The target was an HTH luxR-type domain-containing protein from Alcaligenaceae.

Target sequence: MPEQTSLELIRKTSNSPLTSRQTQCLYWASIGKTSREMGQILTISESTANYHVREACTKLGVHSRQAGIVKAMSAGYLPHYNSKITD

Starting nanobody, numbered sequentially along the chain: QVQLQESGGGLVQAGGSLRLSCKASGITLSRYITTWYRQAPGKERELVALINTKGLAYTVDSVKGRFTISRDNVQNTVYLEMNNLKPEDTAVYYCNANSDELGVEYWGQGTQVTVSS

This is the structural model for those sequences.
């Protein structure tokens, strides 16, 4: 029952090269939000949301939003949400 | 000195309710996007809910209708009201305050929520 184990896991999930805002923008995009909607959610302009997505994609070595989402998800950089409960 | 202090976690039976609090000192939360994250052992940290600087609240689909995020500007506190709790909600819940404008981010230490069946 070590609290250190919980802290250690938190530190492990912070290996991403993405900023928190880049991560949030890709996350909202991954569930279907437009850049305008991301701007409303994050209190930033649509163009700022587009900028964060573009910078995230550059860091990930891809050149489309969809590729950025897939790469970030497969690398474990996005927070997981509970997937569709099919059962 | 900036601090975010979570409280309100604990052990609760499935179907029960808890209200988490994130009290801030050294910053004014209404200038920040305040986000609740959670992390179960061995899993990635995941977004749960956020409230933006205009006071608009957003939740992820898995907790929609069960969790409500709100902000009390007088108490400088953000809440996560959790209803109809399920064992899969068991995690450490973290408060995060982030501002693009100020270029800063703060994290709390976390509060454990355990939902028994």
């Amino acid at each position: 029952m070590p609290e250190q184990t919980s802290l250690e896991l938190i530190r492990k999930t912070s290996n991403s090269p993405l900023t928190s805002r880049q991560t949030q923008c890709l996350y909202w995009a991954s569930i279907g939000k437009t850049s305008r909607e991301m701007g409303q959610i994050l209190t930033i302009s649509e163009s700022t949301a587009n900028y964060h997505v573009r910078e995230a994609c550059t860091k990930l070595g891809v050149h489309s939003r969809q590729a950025g989402i897939v790469k970030a998800m497969s690398a474990g950089y996005l927070p997981h949400y509970n997937s569709k409960i099919t059962d | 000195q900036v601090q975010l202090q979570e409280s309100g976690g604990g052990l609760v039976q499935a179907g029960g309710s808890l209200r988490l609090s994130c009290k801030a000192s050294g910053i004014t939360l209404s200038r920040y996007i305040t986000t609740w994250y959670r992390q179960a052992p061995g899993k990635e940290r995941e977004l749960v809910a956020l409230i933006n600087t205009k006071g608009l609240a957003y939740t992820v689909d898995s907790v929609k209708g069960r969790f409500t995020i709100s902000r009390d500007n007088v108490q400088n506190t953000v809440y996560l009201e959790m209803n109809n709790l399920k064992p899969e909600d068991t995690a450490v819940y973290y408060c995060n305050a982030n501002s693009d404008e100020l270029g800063v981010e703060y994290w709390g230490q976390g509060t454990q929520v355990t939902v028994s069946s």

All structures and binding effects described here were computed by models, and none was measured experimentally.

Round 1 tested I33L+L50F. The binder's Ile33, in CDR1, had rested against target Leu42, and its Leu50, in CDR2, against target Trp28 and Ile41. The pair was predicted to impair binding, and the starting design remained the running best. No reliable pose emerged. A phenyl ring may have been too bulky beside Trp28, but this round could not separate the two mutations.

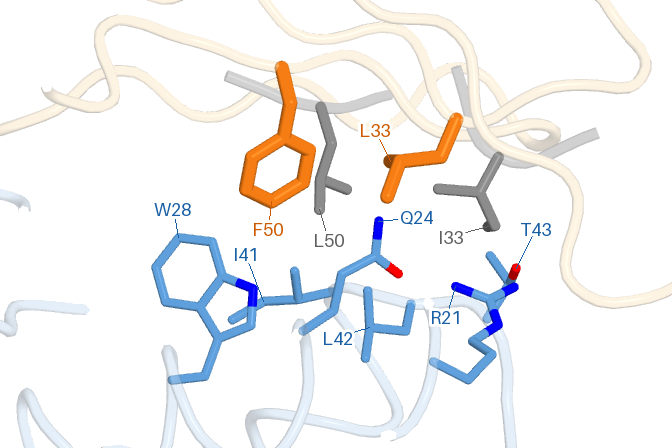
I33L+L50F near target Trp28, Ile41 and Leu42, with old side chains in gray, new ones in orange and target residues in blue. These views use one predicted model apiece and draw its polar contacts as dashes; some don't hold up in repeat predictions, and the text doesn't count them.

Round 2 made N52L in CDR2, where Asn52 had hydrogen-bonded to the backbone of target Gln40 and Ile41. The variant was predicted to bind more weakly and was dropped. It could not be placed on the target with confidence. Leucine is close to asparagine in size but has no amide, so it probably left those backbone groups without a partner.

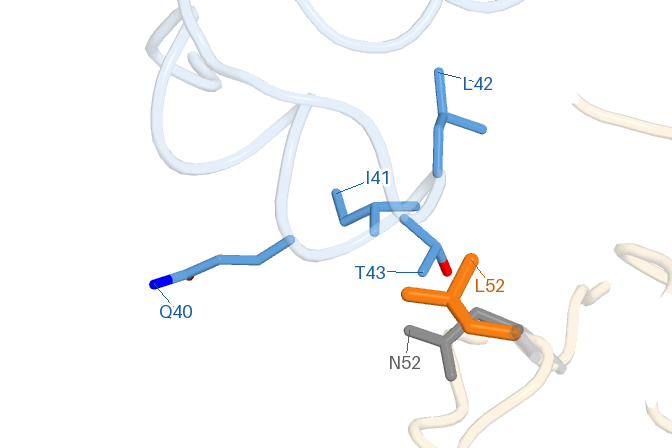
N52L laid onto the earlier design's pose, beside target Gln40, Ile41, Leu42 and Thr43.

In round 3, T53R replaced a CDR2 threonine that had hydrogen-bonded to target Thr43. This was expected to help binding, and the variant became the running best. Arg53 kept that bond, added hydrogen bonding to the Thr43 backbone and lay against the residue, suggesting that a long polar side chain suited this target loop. The pose also shifted: binder Gln39 bonded to the backbone of target Thr13, and binder Glu44 met target Ser14, while binder Leu47 lost touch with target Trp28.

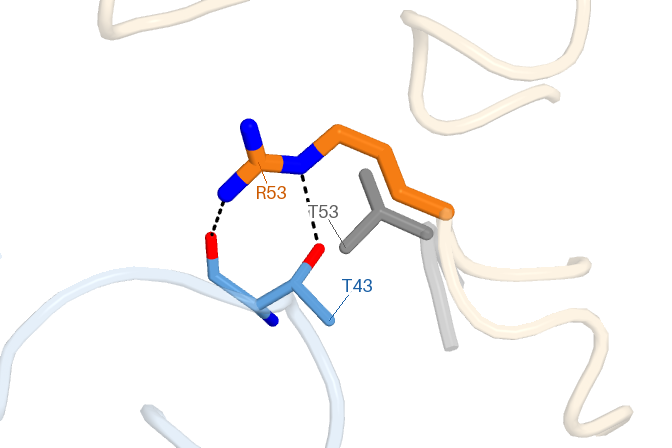
T53R next to target Thr43.

Round 4 combined I33Q+R53P, altering the binder's contact with target Leu42 and its hydrogen bonds to target Thr43. Binding was predicted to diminish sharply, so neither mutation was kept. The model found no dependable arrangement for the complex. Glutamine put a polar group where a hydrophobic contact had been, and proline could donate no hydrogen bonds while also constraining the loop. Either could have been responsible.

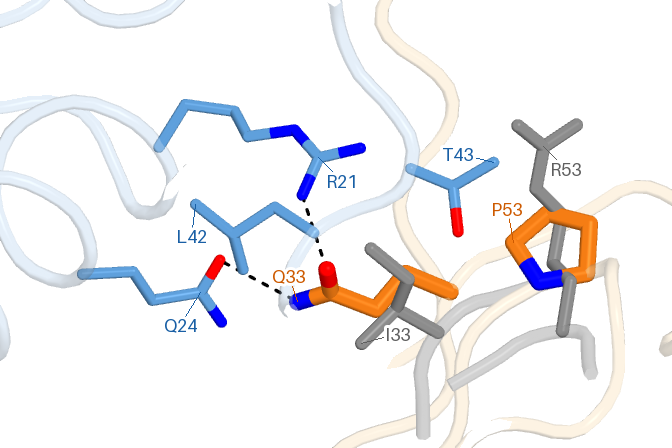
I33Q+R53P with target Arg21, Gln24, Leu42 and Thr43.

Round 5 tried I33L+D100E. Binder Ile33 had packed against target Leu42, while Asp100 in CDR3 had formed a salt bridge with target Arg21, touched Ile44 and hydrogen-bonded to His52. Together the mutations were predicted to improve binding, and both entered the running best. Leu33 stayed on Leu42. Glu100 preserved the aspartate's interactions and also packed against Arg21 and target Thr48, plausibly thanks to its extra methylene. Elsewhere, binder Val60 gained contact with target Pro79, and binder Glu44 lost a hydrogen bond to target Asn15. This round did not show how the gain divided between the mutations.

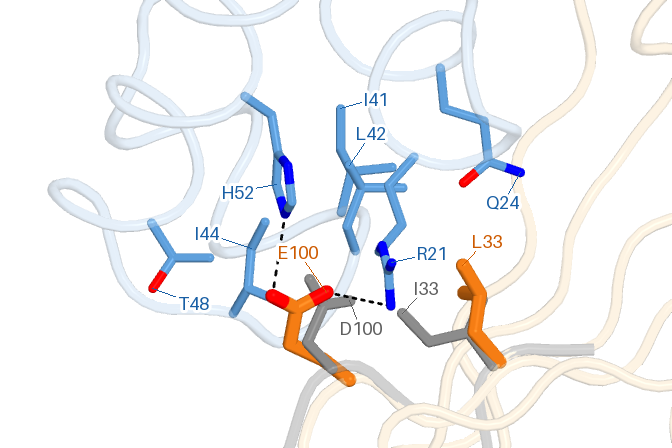
I33L+D100E among target Arg21, Leu42, Ile44, Thr48 and His52.

Round 6 introduced N52F. Binder Asn52 had been bonding to the backbone of target Gln40 and Ile41 and leaning on Thr43. The mutation was expected to hurt binding badly and was discarded. As with leucine here, there was no trustworthy pose. Both replacements removed the amide, which pointed to a need for backbone hydrogen bonding, and the larger ring may have added crowding.

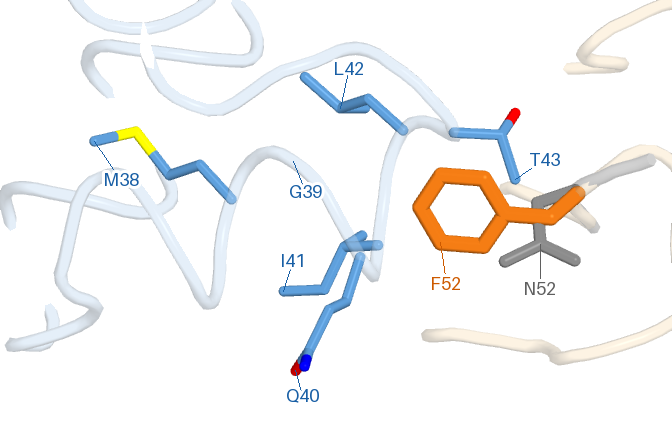
N52F overlaid on the earlier design's pose, near target Gln40, Ile41, Leu42 and Thr43.

Round 7 made two CDR3 mutations, N98D+G103N. By this stage, binder Asn98 and Gly103 each only grazed target Arg21. The variant was predicted to bind more tightly and took over as the running best. Asp98 packed against Arg21 and formed a salt bridge with it, while Asn103 and the backbone of binder Ser99 hydrogen-bonded to the same arginine. Binder Gln39 lost its bond to target Thr13. Surrounding the positive guanidinium group with negative charge and hydrogen-bond acceptors was the likely benefit, though neither mutation was tested alone.

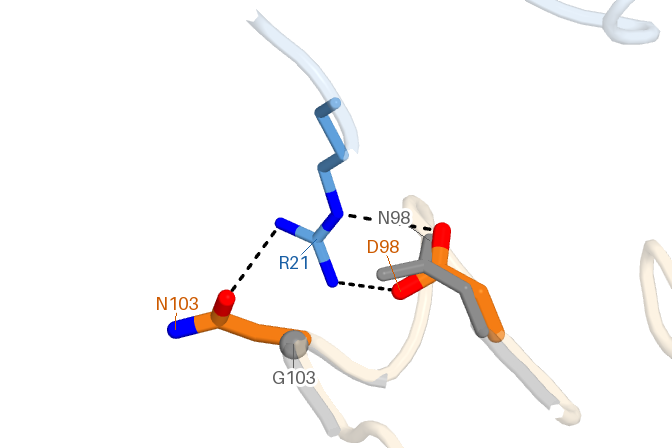
N98D+G103N around target Arg21.

In round 8, T28I changed a CDR1 residue that had no lasting contact with the target. Predicted binding was essentially unchanged, and the running best kept its threonine. The pose moved, but Ile28 also made no steady contact, so the added hydrophobic surface apparently had nothing to pack against.

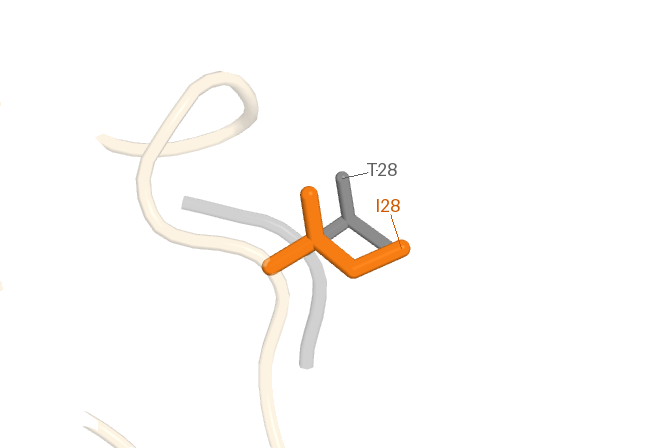
T28I, with no target residue close enough to be drawn.

Round 9 tested R53N. Binder Arg53 had lain along target Thr43 and hydrogen-bonded to it, backbone included. The mutation was predicted to impair binding severely and was not retained. Asn53 still touched Thr43 but no longer bonded to it, although binder Asn52 picked up a bond there. The pose shifted and CDR3 loosened: Ser99 and Asn103 lost their bonds to target Arg21, and Glu100 left target Thr48. Asparagine may have lacked the reach or geometry to hold Thr43, with consequences across the interface.

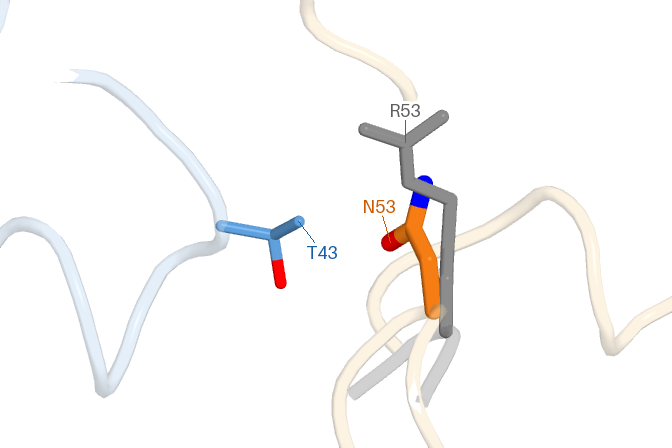
R53N beside target Thr43.

Round 10 made L50V at the binder leucine that had sat against target Trp28 and Ile41. A much weaker interaction was predicted, and the running best was unchanged. Val50 only brushed target Gln24, Trp28 and Ile41. Being a carbon shorter, it probably filled this hydrophobic patch less well in this design.

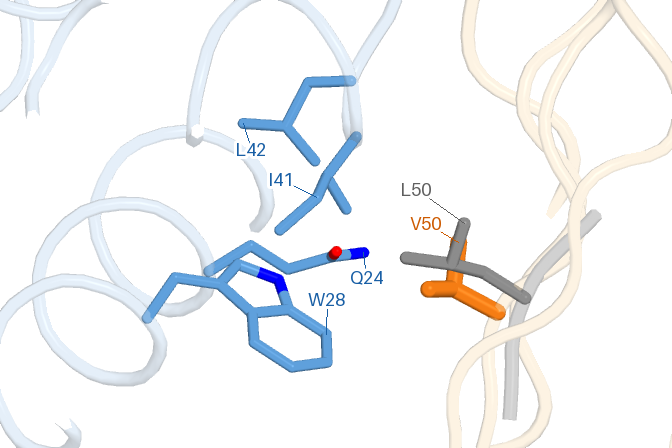
L50V facing target Gln24, Trp28, Ile41 and Leu42.

Round 11 introduced L56D in CDR2, where Leu56 had made no persistent contact with the target. This was predicted to boost binding, and Asp56 was carried forward in the running best. It made no persistent contact either, so the contacts did not explain the gain. An indirect effect on the loop's shape or surface charge was possible.

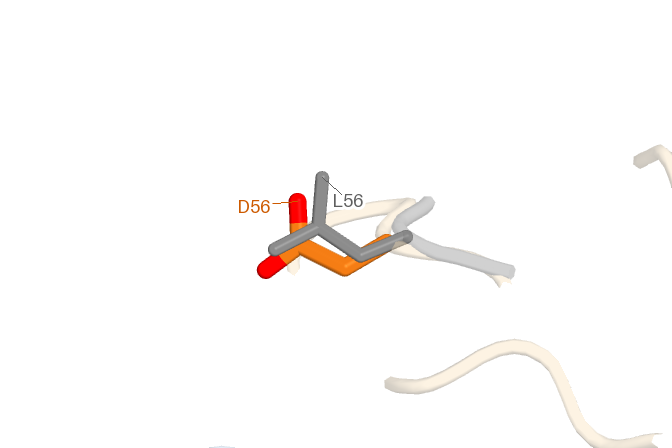
L56D, with no target residue within drawing range.

In round 12, L33I restored the original residue at the binder position that packed against target Leu42. The reversal was expected to hurt binding, so Leu33 stayed. Ile33 still reached Leu42, but the pose shifted and binder Glu44 lost a hydrogen bond to target Ser14. This single mutation isolated a preference for leucine in the running best. The two side chains differ only in where they branch, which suggested that shape mattered as well as hydrophobicity.

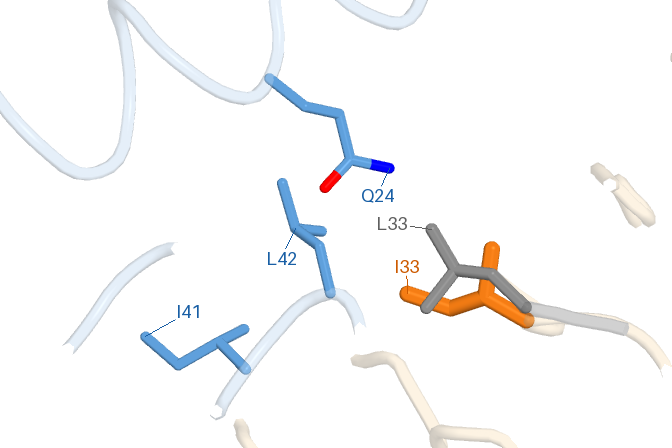
L33I near target Gln24, Ile41 and Leu42.

Round 13 paired Y58L+E100D. Binder Tyr58, in CDR2, had packed against target Trp28 and Ile41. Glu100 had touched target Arg21, Ile44 and Thr48, with a salt bridge to Arg21 and a hydrogen bond to His52. The variant was predicted to bind far more weakly and was set aside. Its position on the target was too uncertain to read contacts from. Aspartate had been compatible with a bound pose in earlier designs, making the lost aromatic ring the likelier cause, although both mutations could have contributed.

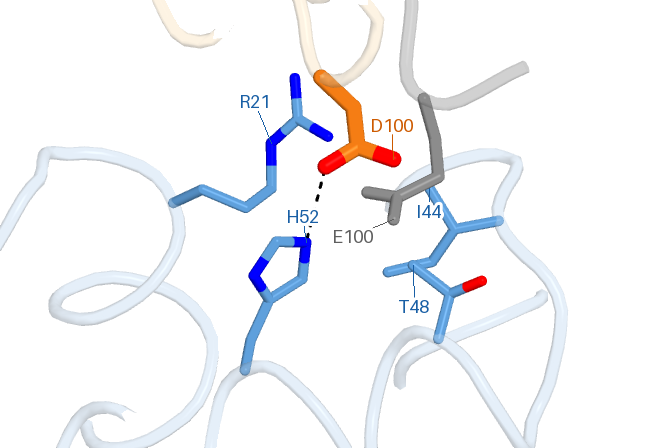
E100D with target Arg21, Ile44, Thr48 and His52.

Round 14 tried L33P, again at the binder's contact with target Leu42. A large loss of binding was predicted, and the running best retained leucine. No convincing complex was modelled. Proline has less reach and no backbone NH, so it may have both given up the packing and distorted the end of CDR1.

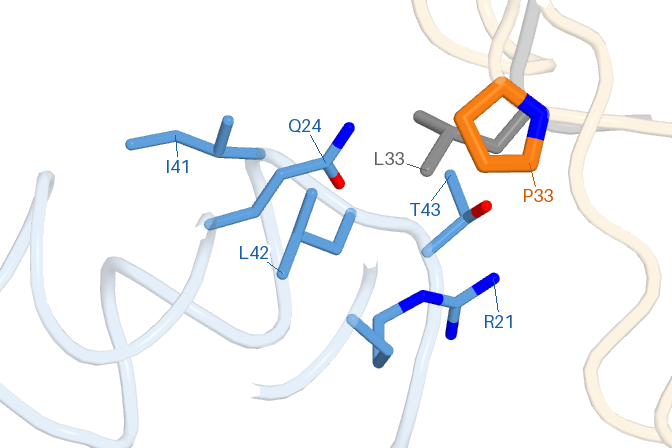
L33P near target Arg21, Gln24, Ile41, Leu42 and Thr43.

Round 15 made Y58I, replacing the binder ring that had lain against target Trp28 and Ile41. This was predicted to diminish binding greatly and was not adopted. The model could not settle on a pose. Here the loss of tyrosine was enough by itself, consistent with round 13. An aliphatic side chain probably could not match the broad, flat surface that the ring offered to Trp28.

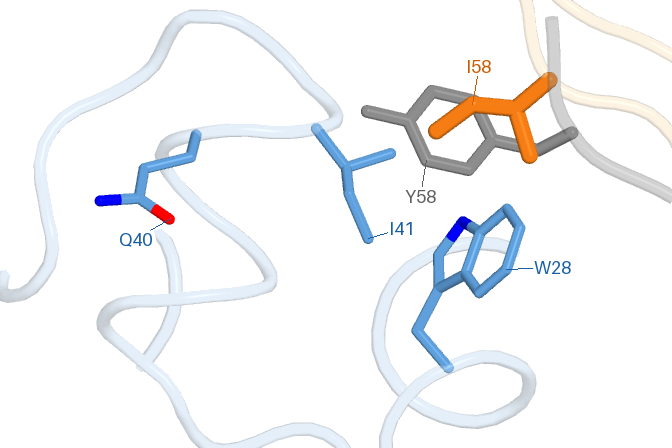
Y58I beside target Trp28, Gln40 and Ile41.

Round 16 tested L50V+R53Q. Binder Leu50 had packed against target Trp28 and Ile41, and Arg53 had touched target Thr43 and bonded to it, including its backbone. The pair was predicted to leave binding about the same, and the running best stood. Val50 again only skimmed Gln24, Trp28 and Ile41. Gln53 kept packing and a hydrogen bond with Thr43 but not the backbone bond, while binder Asn52 and Lys54 lost contact with Thr43. These contacts did not explain why valine was tolerated after its large penalty in round 10. Gln53 or the since-acquired Asp56 may have compensated, so the cost of valine appeared to depend on context.

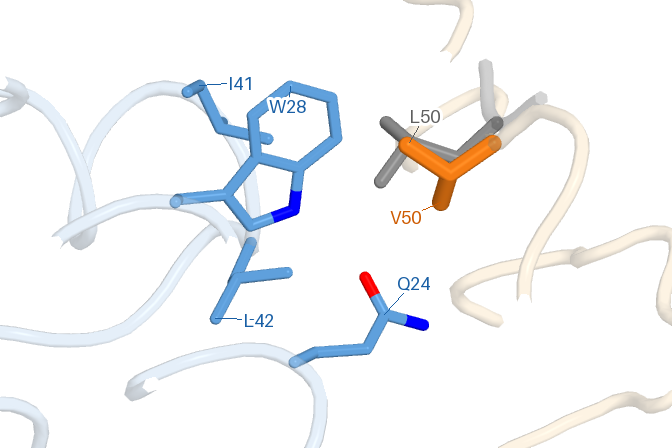
L50V with target Gln24, Trp28, Ile41 and Leu42.

The best design overall came from round 11 and carried I33L+T53R+L56D+N98D+D100E+G103N. It was predicted to bind far more tightly than the starting nanobody, with a confidently modelled interface.

Final sequence: QVQLQESGGGLVQAGGSLRLSCKASGITLSRYLTTWYRQAPGKERELVALINRKGDAYTVDSVKGRFTISRDNVQNTVYLEMNNLKPEDTAVYYCNADSEELNVEYWGQGTQVTVSS

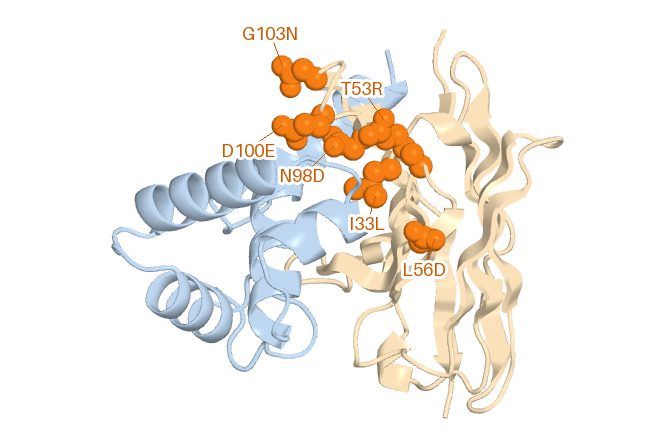
The whole final complex, with the target in pale blue, the binder in pale orange and side chains that differ from the start as orange spheres.

The predictions favored a binder that covered the target's helical hydrophobic patch with well-fitted side chains: Leu33 against target Leu42, and Leu50 and aromatic Tyr58 against target Trp28 and Ile41. Beside that patch, they favored the Asn52 amide for the target's Gln40 and Ile41 backbone, and a long polar residue at binder position 53 for target Thr43, with arginine the best supported. Around target Arg21, they favored an acidic and polar CDR3 bearing Asp98, Glu100 and Asn103, with Glu100 also reaching target Ile44, Thr48 and His52. Asp56 was preferred to leucine for reasons that remained unclear.

Other modelled contacts were never tested by mutation. Binder Thr35 and Tyr37 bonded to target Gln24, and Glu105 to target Ser20. In the framework, Leu47 and Val60 packed against target Tyr27, Glu44 met target Ser14 and Asn15, and Glu46 met target Pro79 and His80.

The predictions argued against hydrophobic residues at binder position 52, aliphatic ones at 58, asparagine at 53, and proline or, less strongly, isoleucine at 33. Valine at 50 was risky, while Phe50, Gln33 and Pro53 appeared only in pairs predicted to impair binding.